Redesigning an antibody Fv against a PqqD family protein

The target is a PqqD family protein from unclassified Bacillota: MMQQLTLEMVIRRKKEISAADLGMEVAMLNEENGMYYALGEVGTRIWQLIENEVSIKTIVEQLLLEYEVEKDECEKDVFAFMDKMVASKLVYISNCI

The starting Fv, with VH and VL each numbered sequentially: VH: EVQLQQSGTVLARPGASVKMSCEASGYTFTRYPMHWLKKRPGQGLEWIGTINPRRGKTSYNQRFKGKAKLTAVTSTSTAYMELSSLTNEDSAVYYCTRILDPFWASGILKYWGQGTTLTVSS VL: DIQMTQTTSSLSASLGDRVTISCRASQDILSFLTWYQQKPDGTVKLLIYYANTLESGVPSRFSGSGSGTDYSLTISNLEQEDVANYFCQQGFRRPLTFGGGTKLEIK

The predicted pose of the binder on its target:
């Protein structure tokens, strides 16, 4: 059951995820569910940004600096992406600092 | 509404070059890489390459390096493919396609142009 | 290059039937498998990606299955508008490669 994500929530990579650089994309294996995932350009950039624990707000702010996109659209897309990352058990989330 | 409008049918002679276009509308052009495909009669589709319009970065199928050149003009939201040194093997329908989502694998093709038919005759 | 094979080039079925279209990859593609529908007028529609994820707006009578090298598209309760060419595509490694397609007709 998915909780509603907020900008203040903090994202951290799960240590159990095996990842491989396929050149322009990153492929990941979640050993818990046996599923493979591949990240495109923007997804790979977000994966790099969460190398260390960061808030969703920080991710959005950084993407707005690097990509030509409206703030509302960027936030919507990042939330949708993070929902899938959490559902796929690729990241942890927490409410607080 | 996302639309990809491709340029019209081309009749060309061997040895010539042609440049075809793909005009995008209904979305932010620079956010989505665009792929180009070739379809010959009786054969499956072939991937030519992709362009990221934000910085013009390209990636090509090795089979099309030197044959195809992909460019994009962000001010008109238009992608282009130039085919050089034409032969009968280049006679095909060519598609531009936009990916589903720049966050996940870029090989999922959501929106397709109507195709441009190229006929090379001797 | 990864070869994608659809051994059945055409298939004929009746309205209301259930049909299955097969697609085989020459190596493990880790479920990075996409299905497309090309209507007779030439328009192409994304049906399924990641082997079994149904794209928004696609009728639930379409489903995908498979893993590794063997994949299938299943169409339940065939309707007249399902007359089309169905082809698979792998997105695991470049170059992207496509199956030859399976033309579905209603008899």
């Amino acid at each position: 059951m998915m909780q509603q994500l907020t900008l203040e929530m903090v994202i951290r990579r799960k240590k159990e995820i095996s990842a491989a650089d396929l050149g322009m994309e990153v492929a990941m294996l979640n050993e818990e569910n046996g599923m493979y995932y591949a990240l495109g350009e923007v997804g790979t950039r977000i994966w790099q940004l969460i190398e260390n624990e960061v808030s969703i707000k920080t991710i959005v702010e950084q993407l707005l600096l690097e990509y030509e996109v409206e703030k509302d659209e960027c936030e919507k897309d990042v939330f949708a992406f993070m929902d899938k990352m959490v559902a796929s058990k690729l990241v942890y989330i927490s409410n607080c600092i | 509404e996302v639309q990809l409008q491709q340029s019209g049918t081309v009749l060309a002679r061997p040895g010539a070059s042609v440049k075809m276009s793909c005009e995008a509308s209904g979305y932010t052009f620079t956010r989505y890489p665009m792929h180009w495909l070739k379809k010959r009669p009786g054969q499956g589709l072939e991937w030519i390459g992709t362009i990221n319009p934000r910085r013009g970065k390209t990636s090509y199928n090795q089979r099309f390096k030197g044959k195809a050149k992909l460019t994009a003009v962000t001010s008109t939201s238009t992608a282009y493919m130039e085919l050089s040194s034409l032969t009968n093997e280049d006679s095909a329908v060519y598609y531009c396609t936009r990916i589903l989502d720049p966050f996940w694998a870029s090989g999922i093709l959501k929106y397709w142009g109507q195709g441009t038919t190229l006929t090379v005759s001797s | 290059d990864i070869q994608m094979t659809q051994t059945t080039s055409s298939l004929s079925a009746s309205l209301g039937d259930r049909v299955t279209i097969s697609c085989r990859a020459s190596q493990d593609i880790l479920s990075f498998l996409t299905w497309y529908q090309q209507k007779p007028d030439g328009t192409v529609k994304l049906l399924i990606y990641y082997a079994n994820t149904l794209e928004s707006g696609v009728p639930s009578r379409f489903s995908g299955s498979g893993s590794g090298t063997d994949y299938s598209l299943t169409i339940s309760n065939l309707e007249q508008e399902d007359v089309a060419n169905y082809f698979c595509q792998q997105g695991f490694r470049r170059p992207l490669t496509f199956g030859g397609g399976t033309k579905l007709e209603i008899k």

Every structure and binding outcome described here is computed, and none has been measured.

The first candidate, VH T30Q + VH R31N + VH R54Y, is predicted to destabilize the complex. In the starting design, VH R31 forms salt bridges with target E73 and D77, VH R54 pairs with target E41 and rests against Y67, and VH T30 only grazes target E68. The variant cannot be placed reliably. Removing positive charges from beside an acidic surface is a plausible cause, but the replacements cannot be judged separately.

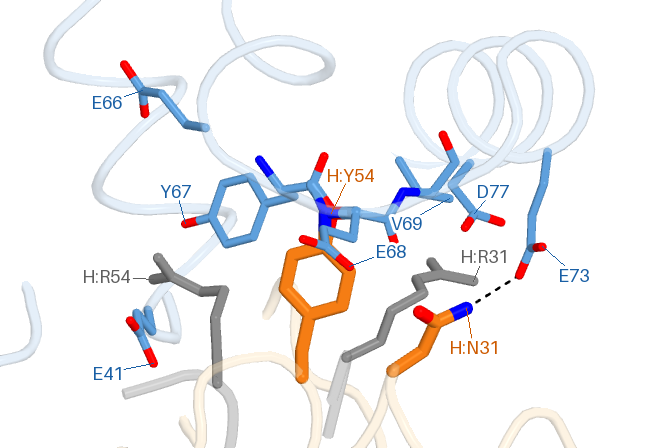
VH R31N and VH R54Y near target E41, Y67, E73 and D77, with old side chains gray, new ones orange and target residues blue. In every panel, a dashed line is a polar contact in that particular model; the discussion ignores those that don't recur across predictions.

With VH F103L + VH A105S + VL L30I, predicted affinity is much lower. VH F103, in CDR-H3, ordinarily nestles among target helix residues V42, I46, D77 and F81, while its backbone hydrogen-bonds to target G40 and G43. VH A105 bonds to the backbone of target A38, and VL L30 leans on target Y36. No dependable pose emerges, and any of the replacements could be responsible.

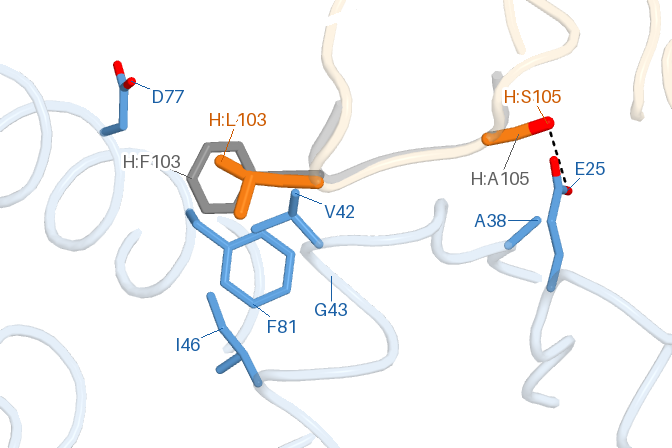
VH F103L and VH A105S with target E25, A38, V42, I46 and F81.

VH F103V alone is predicted to be very harmful. The new contacts are uncertain, but a short, branched valine probably cannot fill the space that the phenyl ring occupies between target V42, I46 and F81.

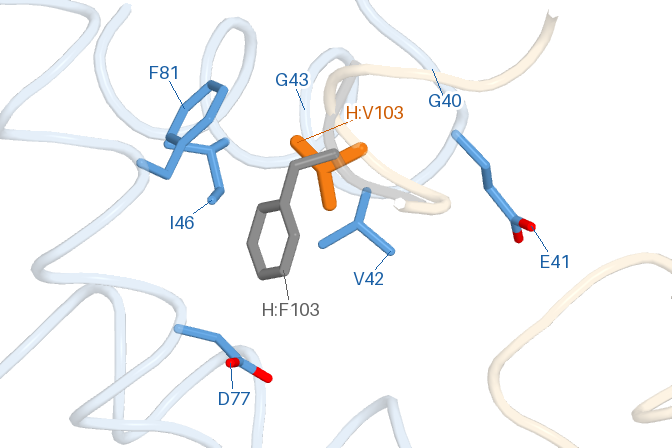
VH F103V, laid onto the earlier design's pose, with target V42, I46, D77 and F81.

The combination VH F103P + VL F32Y + VL Y50N is predicted to destabilize the complex severely. In the running best, VL F32 lies against target strand residues Y36, Y37 and A38, and VL Y50 just brushes A38. The candidate has no trustworthy pose. Proline at VH 103 removes both the aromatic ring and the backbone NH, which makes it a likely culprit, although the VL replacements may contribute.

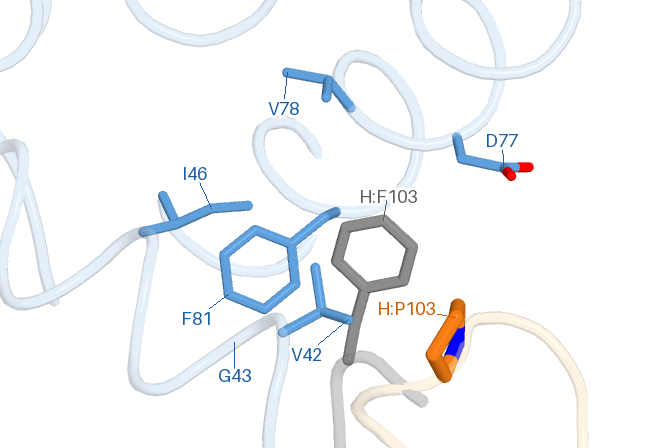
VH F103P, superposed on the earlier design's pose, with target V42, G43, I46 and F81.

For VH R31F, predicted affinity is much higher. The arginine in CDR-H1 touched target V69 and paired with E73 and D77. Phenylalanine gives up those salt bridges and settles against target V42, Y67 and V69, while VH T28 gains a hydrogen bond to target E73. Covering this nonpolar patch is probably worth more than charge pairs that must compete with water. The candidate becomes the running best.

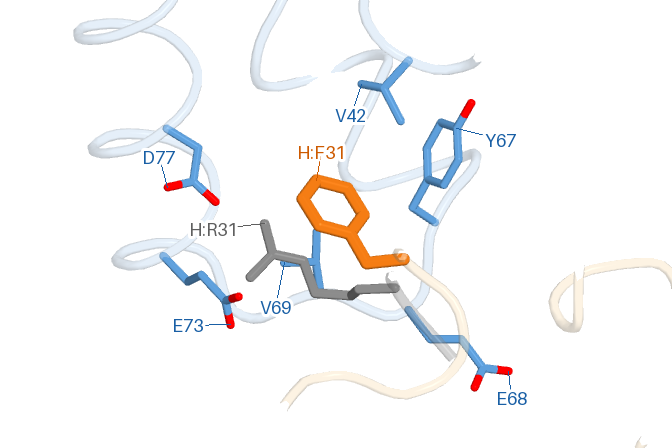
VH R31F with target V42, Y67, V69, E73 and D77.

When VH N52I + VH S106Q + VL Y50F is added, the modelled interface deteriorates sharply. VH N52 hydrogen-bonded to target E41, and VH S106 held target E25 through both side chain and backbone. Those bonds give way to simple packing, of isoleucine against target M24 and E41 and of glutamine against E25, while VL F50 makes no lasting contact. Backbone bonds from VH F103 and VH W104 to target G43 and G40 also disappear. A new salt bridge between VL R94 and target E25 apparently fails to compensate.

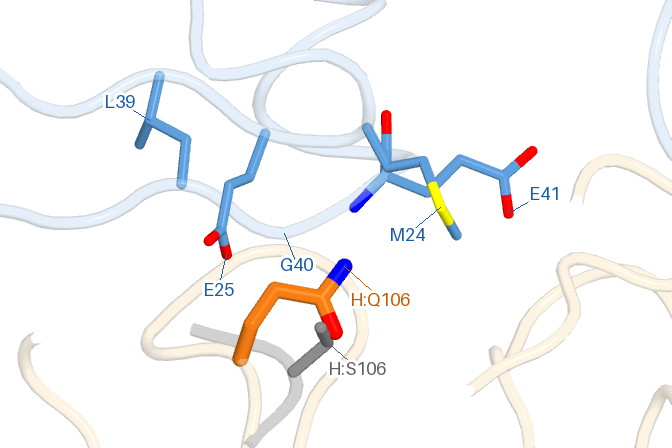
VH S106Q with target M24, E25, G40 and E41.

VH F103K is predicted to destabilize the complex greatly. The ring's contacts with target V42, I46, D77 and F81 have no reliably modelled successor. Although lysine could in principle pair with target D77, burying a charge among the other, nonpolar residues is probably too costly.

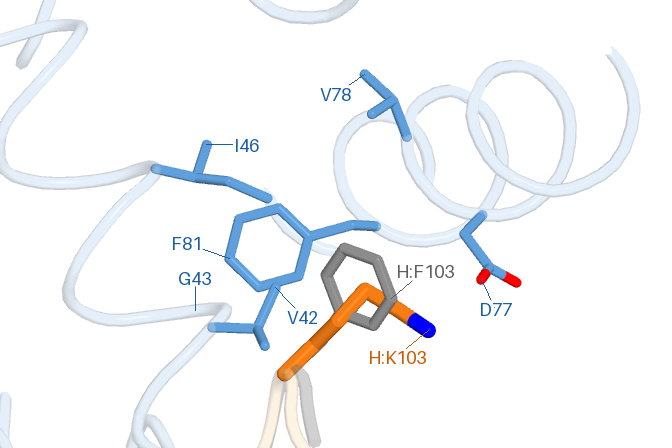
VH F103K with target V42, I46, D77 and F81.

The single replacement VH S106L is predicted to be very harmful. Leucine touches target E25 and A38, but the serine's hydrogen bonds to E25 are gone. VL R94 again pairs with that glutamate, while the backbone bonds to target G40 and G43 and the salt bridge from VH R54 to target E41 are lost. A small hydroxyl side chain here seems to help seat the whole loop.

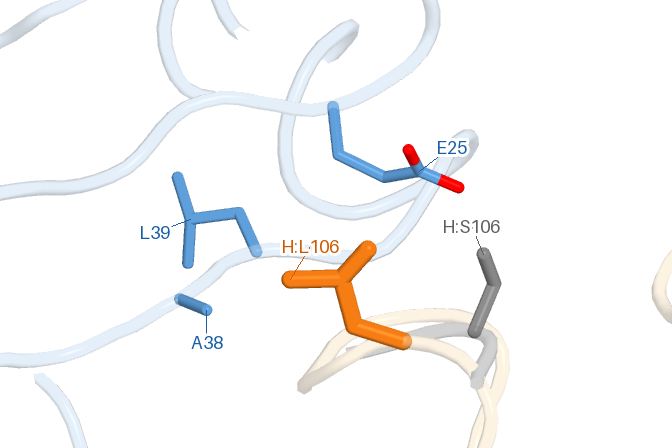
VH S106L with target E25, A38 and L39.

With VH F103S, predicted affinity is far lower. Serine keeps the backbone bonds to target G40 and G43, but of the ring's packing partners it reaches only F81. VH P102 also loses its backbone bond to target E41, though CDR-H1 picks up contacts with target E73 and D77. Backbone bonding at VH 103 appears insufficient without a large side chain to fill the pocket.

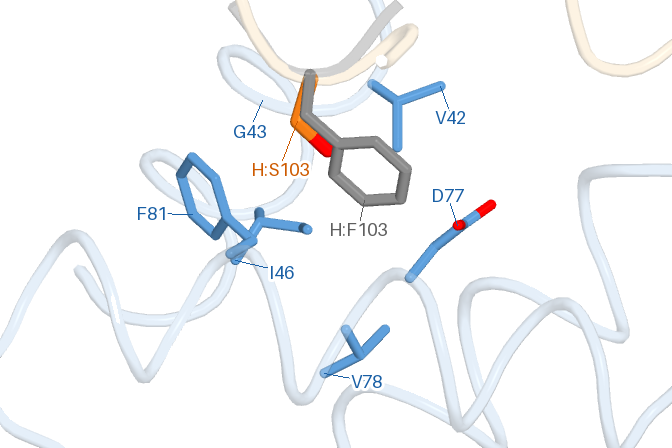
VH F103S with target V42, G43, I46 and F81.

The candidate VH F103Y + VL Y50E + VL G91S is predicted to stabilize the complex. Tyrosine preserves the packing and backbone bonds of VH F103. Where VL Y50 hardly reached target A38, glutamate forms a salt bridge with target K84. VL 91 has no steady contact before or after. Meanwhile VH T28 leaves target E73 to rest against E68, to which VH T30 now hydrogen-bonds. The added charge pair is an attractive explanation, but its effect is not isolated. All three replacements pass into the running best.

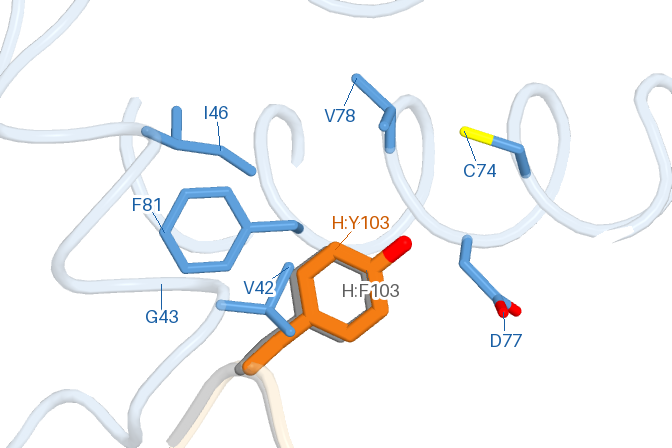
VH F103Y with target V42, I46, C74, D77 and F81.

VH T28N leaves predicted affinity about the same. Threonine rested against target E68, whereas asparagine only skims E68, V69, E70 and E73. This contact seems to contribute little, and the running best keeps threonine.

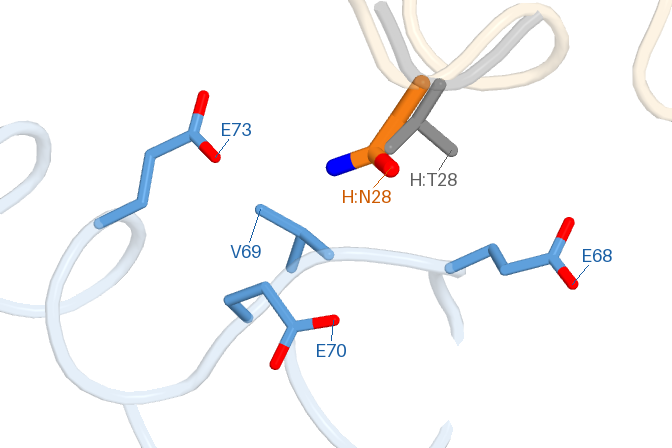
VH T28N with target E68, V69, E70 and E73.

Under VH W104Y, the modelled interface deteriorates badly. Tryptophan spans target L39, F81, K84 and M85, with its backbone bonded to G40. Tyrosine retains that bond and touches F81 and K84, but no longer reaches L39 or M85, and VH Y103 loses its backbone bond to target G43. The breadth of the indole probably matters more than aromatic character alone.

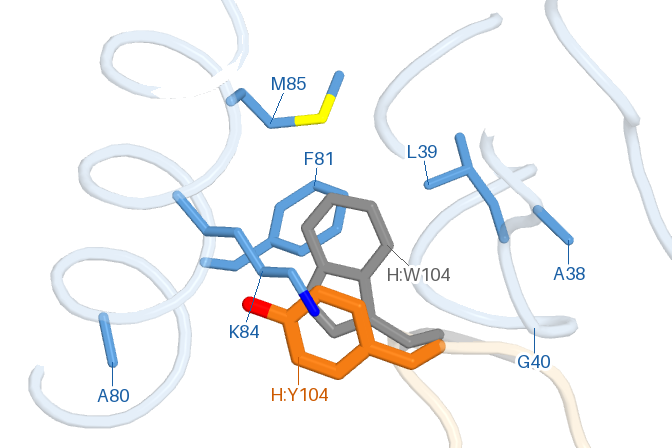
VH W104Y with target L39, F81, K84 and M85.

At the same position, VH W104E is predicted to be harmful. Glutamate forms a salt bridge with target K84 but abandons L39, F81 and M85, and the backbone bond between VH A105 and target A38 breaks. The charge pair may explain why the penalty is smaller than with tyrosine, yet it does not appear to make up for the lost nonpolar contact.

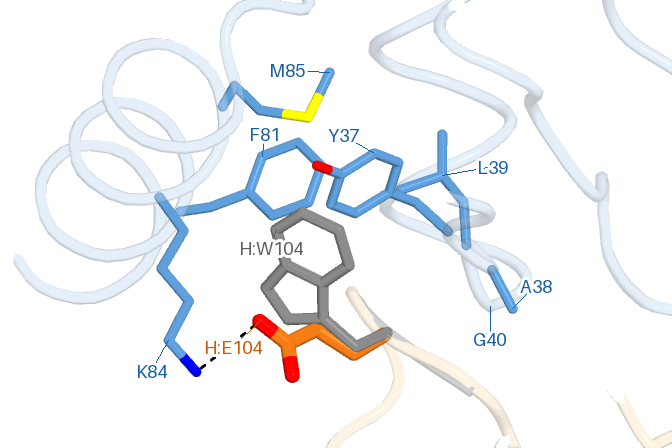
VH W104E with target A38, L39, F81, K84 and M85.

VH S106V is predicted to destabilize the complex strongly. Valine sits against target E25 and A38 without the serine's hydrogen bonds. VL R94 once more pairs with target E25, but the links from VH A105 to target A38, VH T30 to target E68 and VL E50 to target K84 all vanish. Since even this compact side chain fares poorly, the bonding to E25 is probably what matters.

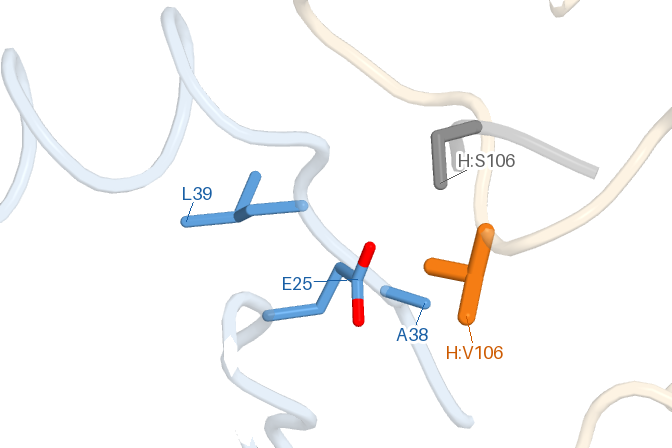
VH S106V with target E25, A38 and L39.

For VH P102A, predicted affinity is lower. Alanine still touches target V42, keeps the backbone bonds to E41 and V42, and adds one to G43. Its neighbours VH Y103 and VH W104, however, lose their bonds to target G43 and G40, and VH T30 releases target E68. Proline's rigid ring may hold CDR-H3 in a shape that lets adjacent residues engage together.

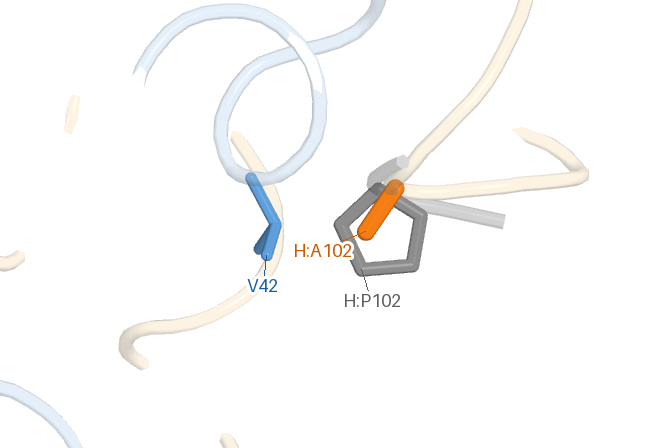
VH P102A beside target V42.

VH T28V is predicted to be harmless, with no clear gain. Valine resembles threonine in shape and lies against target E68 just as it did, suggesting that the hydroxyl is dispensable. The running best is unchanged.

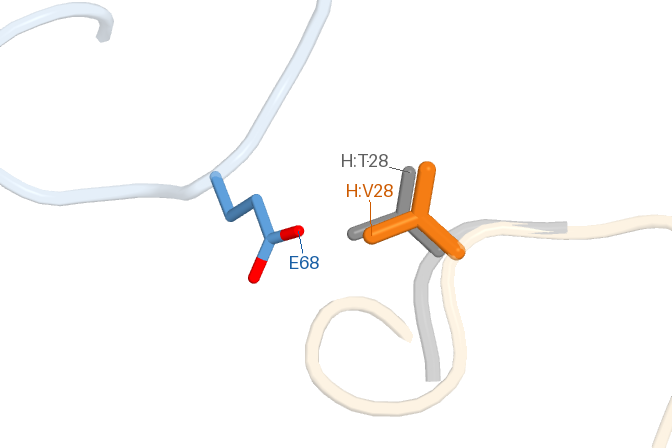
VH T28V beside target E68.

With VH F31W, the modelled interface deteriorates markedly. Tryptophan meets the same target residues as phenylalanine: V42, Y67 and V69. Elsewhere, VH T28 and VH T30 lose hold of target E68, while VH R54 and VH W104 gain contacts with target E66 and Y37, respectively. The larger ring may displace CDR-H1, but the contacts do not fully explain so large a loss.

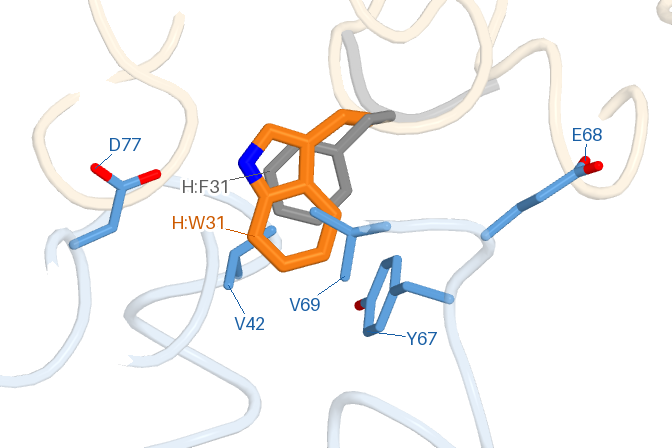
VH F31W with target V42, Y67, E68 and V69.

VH A105S on its own is predicted to be helpful. Serine keeps alanine's backbone bond to target A38 and adds a hydrogen bond to target E25, the glutamate already held by VH S106. That addition probably accounts for the gain, and the candidate becomes the running best. The same replacement appeared in the poorly performing second candidate, a reminder that a combination can hide a useful change.

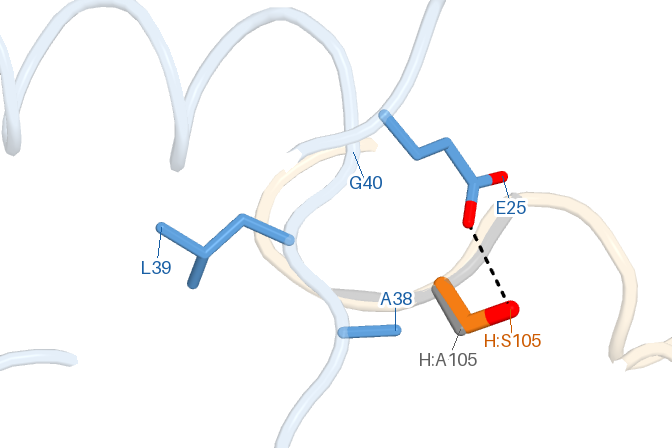
VH A105S with target E25, A38, L39 and G40.

The best design overall carries VH R31F + VH F103Y + VH A105S + VL Y50E + VL G91S. Its interface is modelled with confidence, and its predicted affinity is much higher than that of the starting Fv.

Its sequence is: VH: EVQLQQSGTVLARPGASVKMSCEASGYTFTFYPMHWLKKRPGQGLEWIGTINPRRGKTSYNQRFKGKAKLTAVTSTSTAYMELSSLTNEDSAVYYCTRILDPYWSSGILKYWGQGTTLTVSS VL: DIQMTQTTSSLSASLGDRVTISCRASQDILSFLTWYQQKPDGTVKLLIYEANTLESGVPSRFSGSGSGTDYSLTISNLEQEDVANYFCQQSFRRPLTFGGGTKLEIK

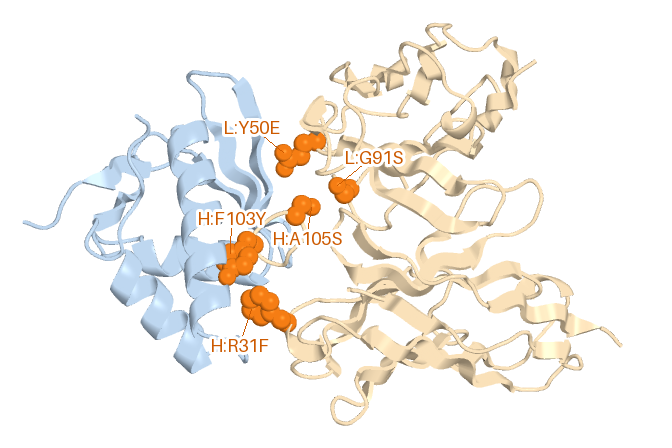
The whole final complex, with the target pale blue, the binder pale orange and the side chains that differ from the start as orange spheres.

Against this target, the predictions favor a CDR-H3 whose backbone hydrogen-bonds to target A38 and G40 through G43. They favor proline at VH 102, phenylalanine or tyrosine at VH 103 among target V42, I46 and F81, and tryptophan at VH 104 across target L39, F81, K84 and M85. Serines at VH 105 and VH 106 suit target E25.

Around that core, the models prefer phenylalanine at VH 31, on the patch formed by target V42, Y67 and V69, to either arginine or tryptophan. The best design also keeps VH N52 and VH R54 at target E41, retains VL L30 and VL F32 against target Y36, and sets VL E50 opposite target K84, though these positions were varied only in combinations. VH 28 tolerates asparagine or valine. The changes to avoid, by these predictions, are a nonaromatic residue at VH 103, a smaller one at VH 104, a bulkier one lacking the hydroxyl at VH 106, and loss of the proline at VH 102.